# Reading strand 2 and its loop against 5-formyltetrahydrofolate cyclo-ligase

## The starting design and how it sits

The target was 5-formyltetrahydrofolate cyclo-ligase from Actinomycetota, an enzyme of folate metabolism. The binder was a 71-residue minibinder.

Target sequence: MGQSEEKSALRTRYRHERNERYMEHSFQFLATSPEISQAKIIASYMSYGDEPDTSSLNTALIKAGKILLLPRINGDQLDWVKWDGSKSSLVAKKKILEPAGDVFNDLATIDVVIVPALRIDRSGYRLGQGGGYYDRALPKLRAWSIGLIHPDEISSEDLPRQEWDQPLNAAATPDLVLRFRR

Starting binder sequence: MARLEFEVDPDVDEEEKEKALEVAEKIAEKLKDFDNEVEVSKNLGDDVLLLIFDRESNTLKAKLVPRSQSQ

The predicted pose of the binder on its target:
């Protein structure tokens, strides 16, 4: 089985397992984690469906005075756009909420990036939904990276990866933070 | 086979030790097969539970400290 077929099979399995176990959890505790507390500019995401829920975390980061960026799809790429916390500055696109406004271009100034995942393995490699958006976006950033997953979604098996894929710096479940040291 | 060592900072209330040990044992069980260095932190009320794998002693070291010291 090739890597593309293996990834597709794993995503199907992991989506099913998540659907069976899904419970809403807050990630608000991350706002006080050292890396995030020290950050000025944070790229987060607007969760939908059964993704790890960022709503309370994003609210806390804005209240703490952080510059919060959210992704907006542009072709096969992600743009990053500042969000002020106002629902009126979000535009619905097929049930996905995206920020209106100018593209944030100073990518090297982003301190932290918070990304969704279906699974993260013991080495910090992420399996996402399959669109490739974060796989293309993350190499452009110097940010400290943390992936969000539900309880028990650290994979005990190595996830398939390409030689150019970069692992995350950390993973968080609602209960804890794992930091992958090199 | 890694061993779990559990240490509690003197500034942590004694009543928190037993509960934190139970949490540390559950986390250590999930991590015992990791062969990469991983640091784990978990907030427990006013305290933070930290687990670190010490390669020299082949030991998962858990320490319970006040949250103010973990920042």
């Amino acid at each position: 089985m090739g890597q593309s077929e293996e990834k597709s099979a794993l995503r199907t399995r992991y989506r099913h397992e998540r659907n069976e176990r899904y419970m809403e959890h807050s990630f608000q505790f991350l706002a006080t984690s050292p890396e995030i507390s020290q950050a000025k500019i944070i790229a987060s995401y607007m969760s939908y469906g059964d993704e790890p829920d960022t709503s309370s975390l994003n609210t806390a980061l804005i209240k703490a005075g952080k510059i919060l960026l959210l992704p907006r799809i542009n072709g096969d790429q992600l743009d990053w756009v500042k969000w002020d916390g106002s629902k009126s500055s979000l535009v619905a696109k097929k049930k996905i909420l995206e920020p209106a406004g100018d593209v944030f271009n100073d990518l090297a100034t982003i301190d932290v990036v918070i990304v969704p995942a279906l699974r993260i393995d013991r080495s910090g490699y992420r399996l996402g939904q399959g669109g490739g958006y974060y796989d293309r976006a993350l190499p452009k950033l110097r940010a400290w990276s943390i992936g969000l997953i539900h309880p028990d979604e650290i994979s005990s098996e190595d996830l398939p990866r390409q030689e150019w894929d970069q692992p995350l710096n950390a993973a968080a479940t609602p209960d804890l933070v794992l930091r992958f040291r090199r | 086979m890694a061993r779990l060592e559990f240490e509690v900072d003197p500034d942590v209330d004694e009543e928190e030790k037993e509960k934190a040990l139970e949490v540390a044992e559950k986390i250590a069980e999930k991590l015992k097969d990791f062969d990469n260095e991983v640091e784990v932190s978990k907030n427990l009320g006013d305290d933070v539970l930290l687990l670190i794998f010490d390669r020299e002693s082949n030991t998962l070291k858990a320490k319970l400290v006040p949250r103010s010291q973990s920042q």

Everything below is computed: the structures are modelled, and each verdict rests on how a structure prediction model scored the interface, not on a laboratory measurement.

In the starting model, the binder laid its strand 2 along the target's strand from Leu176 to Phe180. Binder Glu39 and Ser41 made backbone-to-backbone hydrogen bonds with target Arg179 and Val177, and binder Glu37, in the loop before the strand, did the same with target Arg181. Side chains added to this pairing. Binder Val40 packed against target Leu176, binder Glu39 formed a salt bridge with target Arg181, and binder Lys42 formed one with target Asp175. Just ahead of the strand, binder Phe34 sat on target Arg122 and Leu178. Helix 1 contributed at the edge, with Ile27 against target Leu176 and Lys30 paired with target Asp152.

Each round below tested a change against the best sequence so far, called the parent sequence.

## The middle of strand 2

The first round was Val40 to Ser. Val40 lay in strand 2, with its greasy side chain against target Leu176. The swap put a small polar group there. Predicted affinity was much lower, and the parent sequence stayed as it was. The model gave no dependable placement for Ser40, so its contacts cannot be read. The likely reason is that serine offers little to a nonpolar neighbor such as leucine.

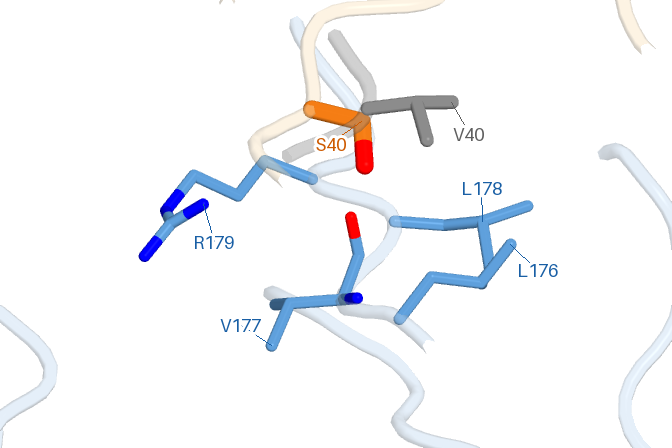
Binder Val40 to Ser beside target Leu176, Val177, Leu178 and Arg179, with the old side chain gray, the new one orange and the target's residues blue. Each close-up shows one of several predicted models, with close polar atoms joined by dashes; some don't hold up in repeat predictions, and the text doesn't count them.

The next round moved one residue back, with Glu39 to Pro. Glu39 did two jobs: its backbone paired with that of target Arg179, and its side chain packed on target Arg181 and formed a salt bridge with it. The swap was predicted to weaken binding greatly, so the parent sequence was kept. Again the new residue had no reliable pose. Proline carries no charge to offer an arginine and is a poor fit for a paired strand, which probably accounts for the loss.

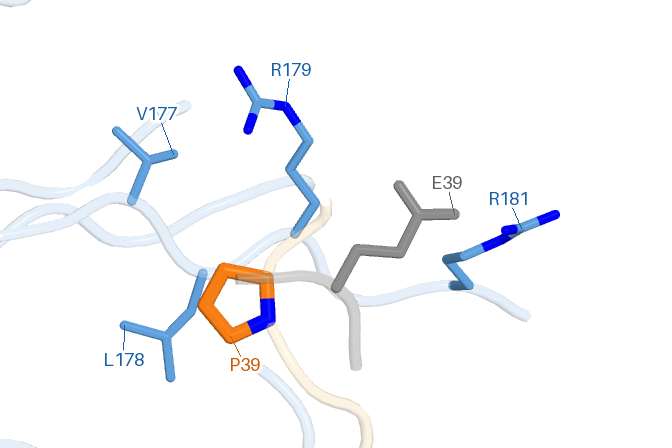
Binder Glu39 to Pro beside target Val177, Leu178, Arg179 and Arg181.

## The loop before the strand, and the tail

Phe34 to Glu came next. Phe34 sat in the loop leading into strand 2, packed on target Arg122 and Leu178. Glutamate could in principle have suited the arginine, but it gave up the aromatic ring. Predicted binding was reduced, and the swap was not carried forward. Glu34 was not placed with confidence, so no salt bridge to Arg122 can be claimed. The loss of nonpolar surface beside Leu178 is a reasonable explanation.

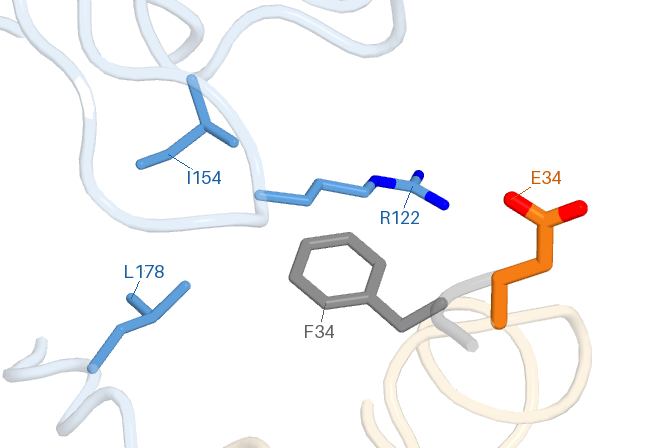
Binder Phe34 to Glu beside target Arg122, Ile154 and Leu178.

At the far end of the chain, the following round was Gln71 to Met. Gln71 was the last residue, in a loose tail, and made only passing contact with target Thr32. Predicted affinity was essentially unchanged, and the parent sequence stood. Met71 did pack against Thr32, yet this added contact brought no predicted benefit, perhaps because one contact at a chain end counts for little.

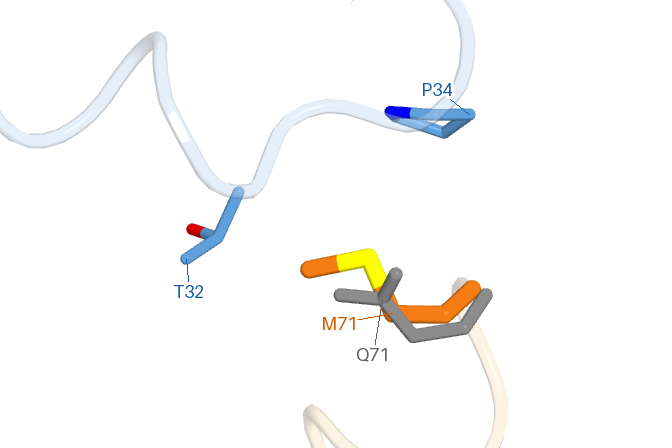
Binder Gln71 to Met beside target Thr32 and Pro34.

The loop position was then revisited with Phe34 to Trp. The parent still had Phe34 on target Arg122 and Leu178, and this swap kept an aromatic side chain while making it larger. Predicted binding was improved, and Trp34 joined the parent sequence. The new ring held both earlier contacts and reached target Ile154 as well, while binder Val40 now also packed on Leu178. A broader aromatic surface probably suited this mix of arginine and nonpolar side chains.

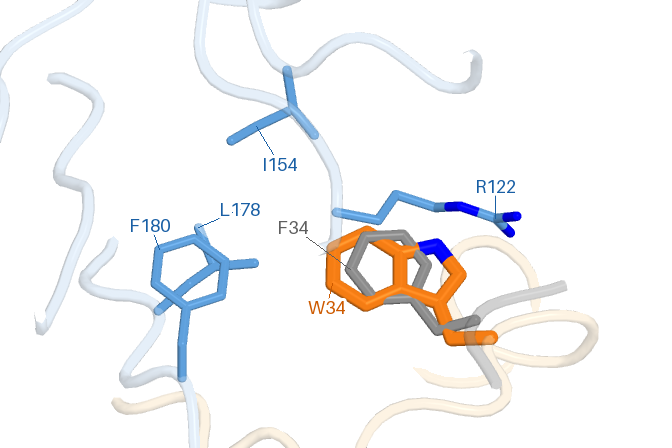
Binder Phe34 to Trp beside target Arg122, Ile154, Leu178 and Phe180.

## Charge on the strand, and the turn into it

Ser41 to Glu was tried next. Ser41 sat in strand 2, its backbone paired with that of target Val177, and it also had a hydrogen bond to target Arg179. The swap was predicted to boost binding, and Glu41 was carried forward. The backbone pairing survived, and the longer side chain packed on Val177 and formed a salt bridge with Arg179. Nearby, binder Asn43 gained backbone pairing with target Asp175, though binder Asp33 lost its backbone hydrogen bond to Arg122. Opposite charges facing each other at Arg179 likely helped.

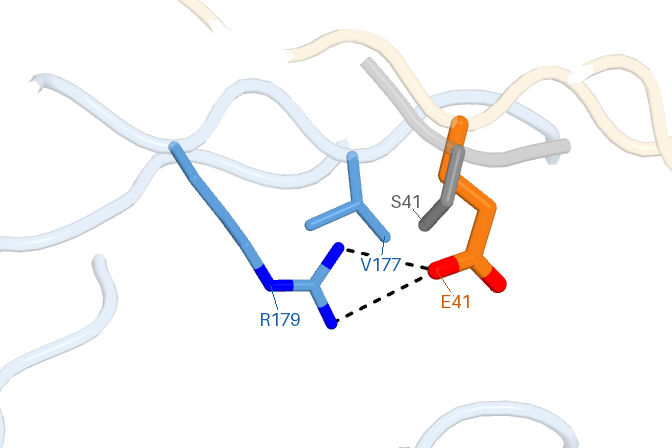
Binder Ser41 to Glu beside target Val177 and Arg179.

The next round was Asn36 to Gly, in the loop just before strand 2. Asn36 had a hydrogen bond to target Ser123. With glycine there, the design was predicted to bind more weakly, and the parent sequence was retained. Gly36 made no steady contact with the target. Binder Val38 also lost its packing on target Phe180, and Val40 its packing on Leu176. Glycine has no side chain to replace the lost contact, and its flexibility may have loosened the start of the strand.

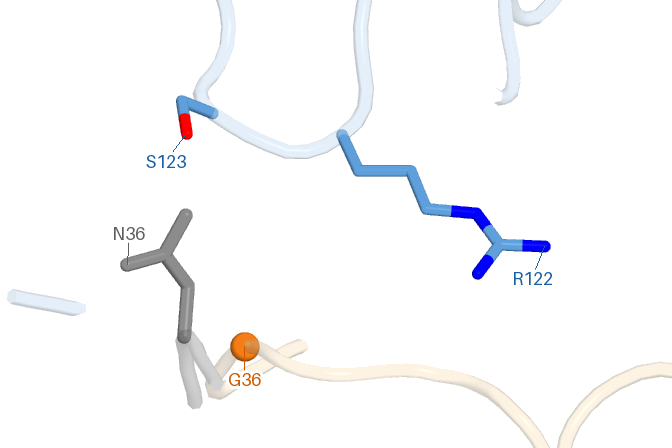
Binder Asn36 to Gly beside target Arg122 and Ser123.

## Along strand 2, residue by residue

Asn43 to Asp changed very little in size but added a negative charge. Asn43 was near the end of the paired stretch, its backbone bonded to that of target Asp175 and its side chain packed on the same residue. Predicted affinity fell sharply, and the swap was dropped. Asp43 kept only slight contact with target Phe29 and Asp175. Two like charges side by side probably repelled each other.

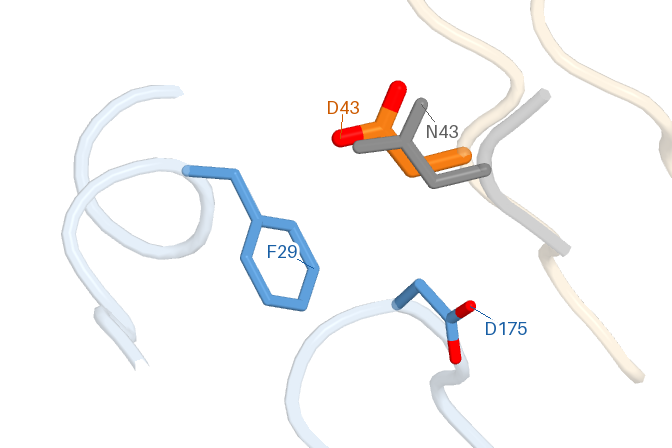
Binder Asn43 to Asp beside target Phe29 and Asp175.

Glu39 to Pro was then repeated, now with Trp34 and Glu41 in the parent. Glu39 still paired with the backbone of target Arg179 and held target Arg181 by packing and a salt bridge. The changed surroundings offered no rescue: predicted binding was again greatly reduced, and Glu39 stayed. Pro39 once more lacked a trustworthy pose, consistent with the same loss of charge and strand character.

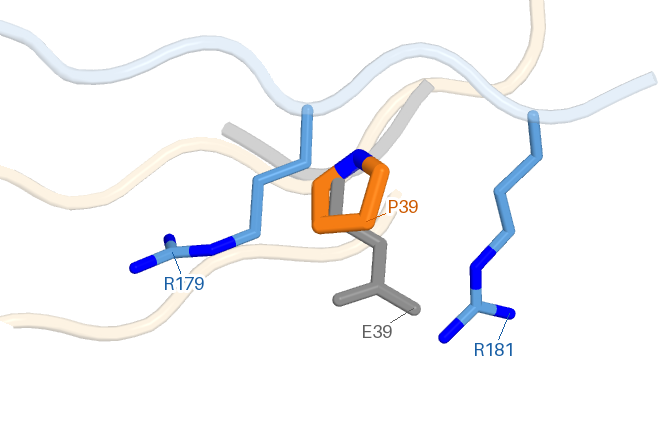
Binder Glu39 to Pro beside target Arg179 and Arg181.

Glu41 to Asp kept the charge and shortened the side chain. In the parent, Glu41 paired with the backbone of target Val177, packed on that residue and formed a salt bridge with target Arg179. Predicted affinity was far lower, and Glu41 remained. Asp41 retained the pairing and the salt bridge but not the packing on Val177. Its shorter reach may be to blame, although the contacts alone do not fully explain so large a drop.

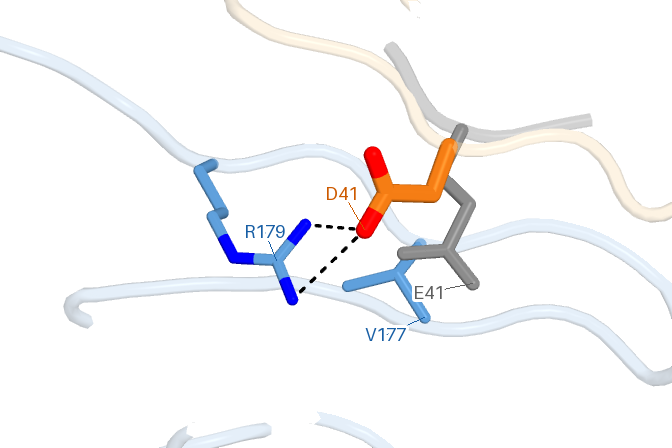
Binder Glu41 to Asp beside target Val177 and Arg179.

## The tail and the strand together

Ser70 to Leu returned to the tail. Ser70 had no steady contact with the target. The swap was predicted to make the design bind more tightly, and Leu70 entered the parent sequence. Leu70 itself only grazed target Thr32 and Pro34. Other gains appeared elsewhere: binder Glu41 formed a hydrogen bond to target Ser33, Asn43 packed on Phe29, and Arg67 formed a hydrogen bond to Thr32. A nonpolar side chain may have helped the tail settle, but the direct contacts do not establish this.

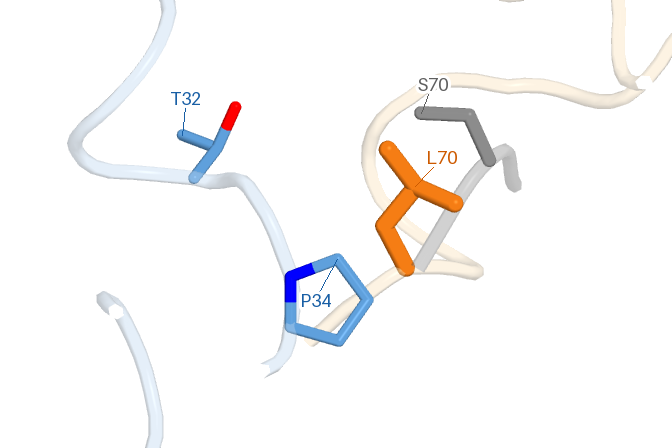
Binder Ser70 to Leu beside target Thr32 and Pro34.

Asn43 to Asp was tested again on this new parent, where Asn43 packed on both target Phe29 and Asp175 and kept its backbone pairing with the latter. The result was another large predicted loss, and Asn43 was kept. This time the backbone pairing survived in Asp43, but the side-chain packing did not. Binder Glu41 also lost contacts with Ser33 and Val177. Repulsion from Asp175 remains the simplest explanation.

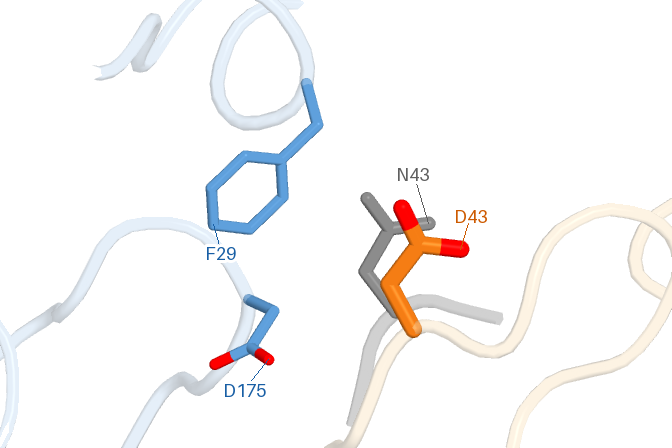
Binder Asn43 to Asp beside target Phe29 and Asp175.

Val38 to Leu made a nonpolar residue bigger. Val38 stood at the start of strand 2, packed on target Phe180. Predicted binding was diminished, and valine stayed. Leu38 touched both Leu178 and Phe180, but binder Trp34 lost Ile154, and Val40 lost Leu176 and Leu178. The extra bulk probably disturbed its neighbors.

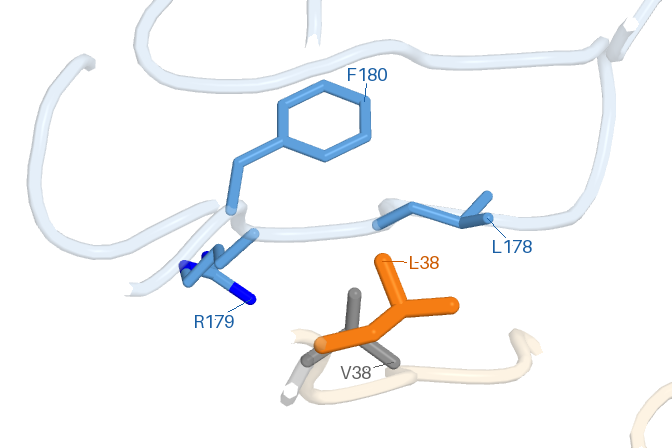
Binder Val38 to Leu beside target Leu178, Arg179 and Phe180.

## Several positions at once

One round combined four swaps: Asp35 to Pro, Glu37 to Asp, Lys42 to Tyr and Thr59 to Ile. Asp35, in the loop, had no steady target contact. Glu37 paired with the backbone of target Arg181 and packed on it. Lys42, in strand 2, packed on target Asp175 and formed a salt bridge with it. Thr59, in strand 4, made no steady contact. Together the swaps were predicted to improve binding, and all four were carried forward. Pro35 packed on target Arg122, Asp37 kept both of its predecessor's contacts, and Tyr42 gave up the salt bridge but packed on Asp175 and Leu176. Ile59 still made no steady contact. Trp34 gained a hydrogen bond to the backbone of Arg122, while Asn36 lost its bond to Ser123. Added nonpolar and aromatic surface may have helped, but the swaps were never separated, so none can take the credit.

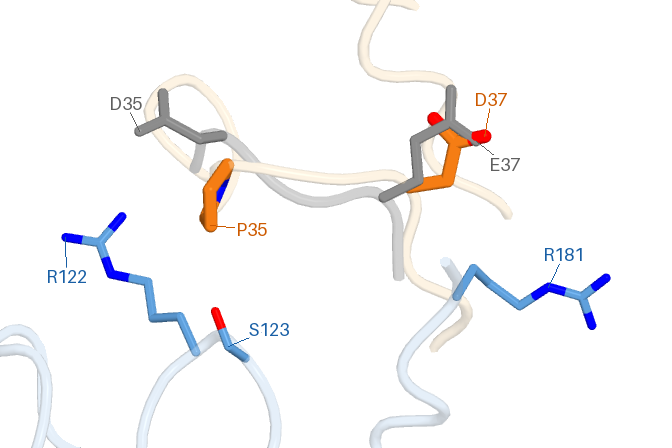
Binder Asp35 to Pro and Glu37 to Asp beside target Arg122, Ser123 and Arg181.

Asn43 to Gln then lengthened the side chain without adding charge. Asn43 packed on target Phe29 and Asp175 and paired with the backbone of Asp175. Predicted affinity was about the same, so the parent sequence stood. Gln43 reproduced all of those contacts, which suggests that an uncharged polar side chain matters more here than its exact length.

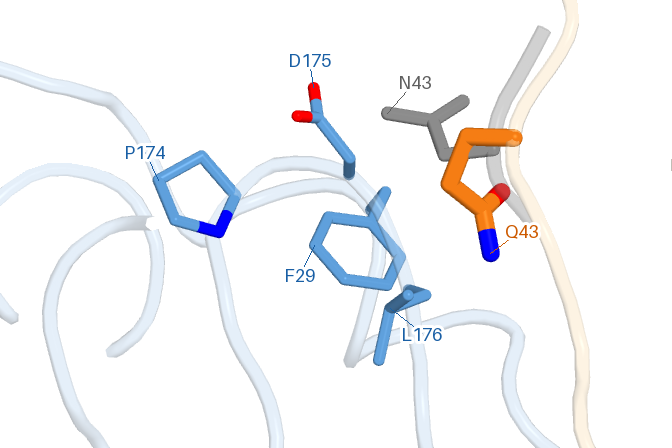
Binder Asn43 to Gln beside target Phe29, Pro174, Asp175 and Leu176.

## The best design and what this target wants

The best design overall was the parent sequence left standing after that comparison, with Trp34, Pro35, Asp37, Glu41, Tyr42, Ile59 and Leu70 in place of the starting residues. Its predicted binding was far stronger than the starting design's, with a confidently modelled interface, though whether it binds in reality is unknown.

Final binder sequence: MARLEFEVDPDVDEEEKEKALEVAEKIAEKLKDWPNDVEVEYNLGDDVLLLIFDRESNILKAKLVPRSQLQ

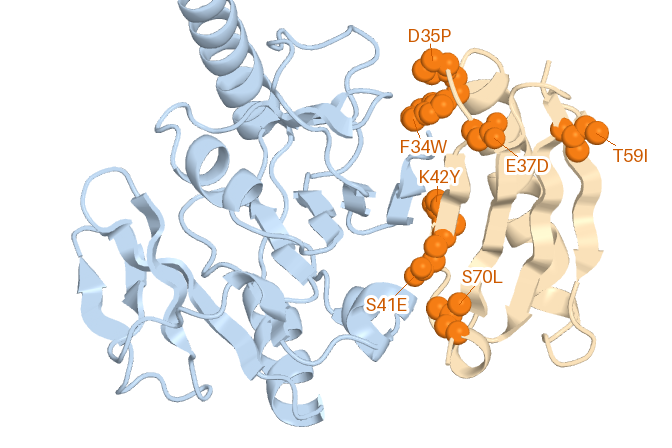
The whole final complex, with the target in pale blue, the binder in pale orange and the side chains that differ from the starting design as orange spheres.

The predictions favor a binder that pairs a strand with target residues 175 to 181 and alternates its chemistry along it. Positions 39 and 41 want glutamate, facing target Arg181 and Arg179. Proline at 39 was strongly disfavored on two parents, and at 41 aspartate was a poor substitute despite its matching charge. Positions 38 and 40 favor valine: leucine at 38 upset neighboring contacts, and serine at 40 was too polar for the nonpolar surface there. Position 43 tolerates asparagine or glutamine, but a negative charge beside target Asp175 should be avoided.

Ahead of the strand, position 34 favors a large aromatic residue against target Arg122 and Leu178, with tryptophan ahead of phenylalanine and glutamate behind both. Glycine at 36 was unfavorable, but the asparagine's bond to Ser123 is not essential, since the best design lacks it. In the tail, leucine at 70 was favored for reasons the contacts leave open, while methionine at 71 made no difference. Proline at 35, aspartate at 37, tyrosine at 42 and isoleucine at 59 are supported only as a group, and testing them singly would show which ones matter.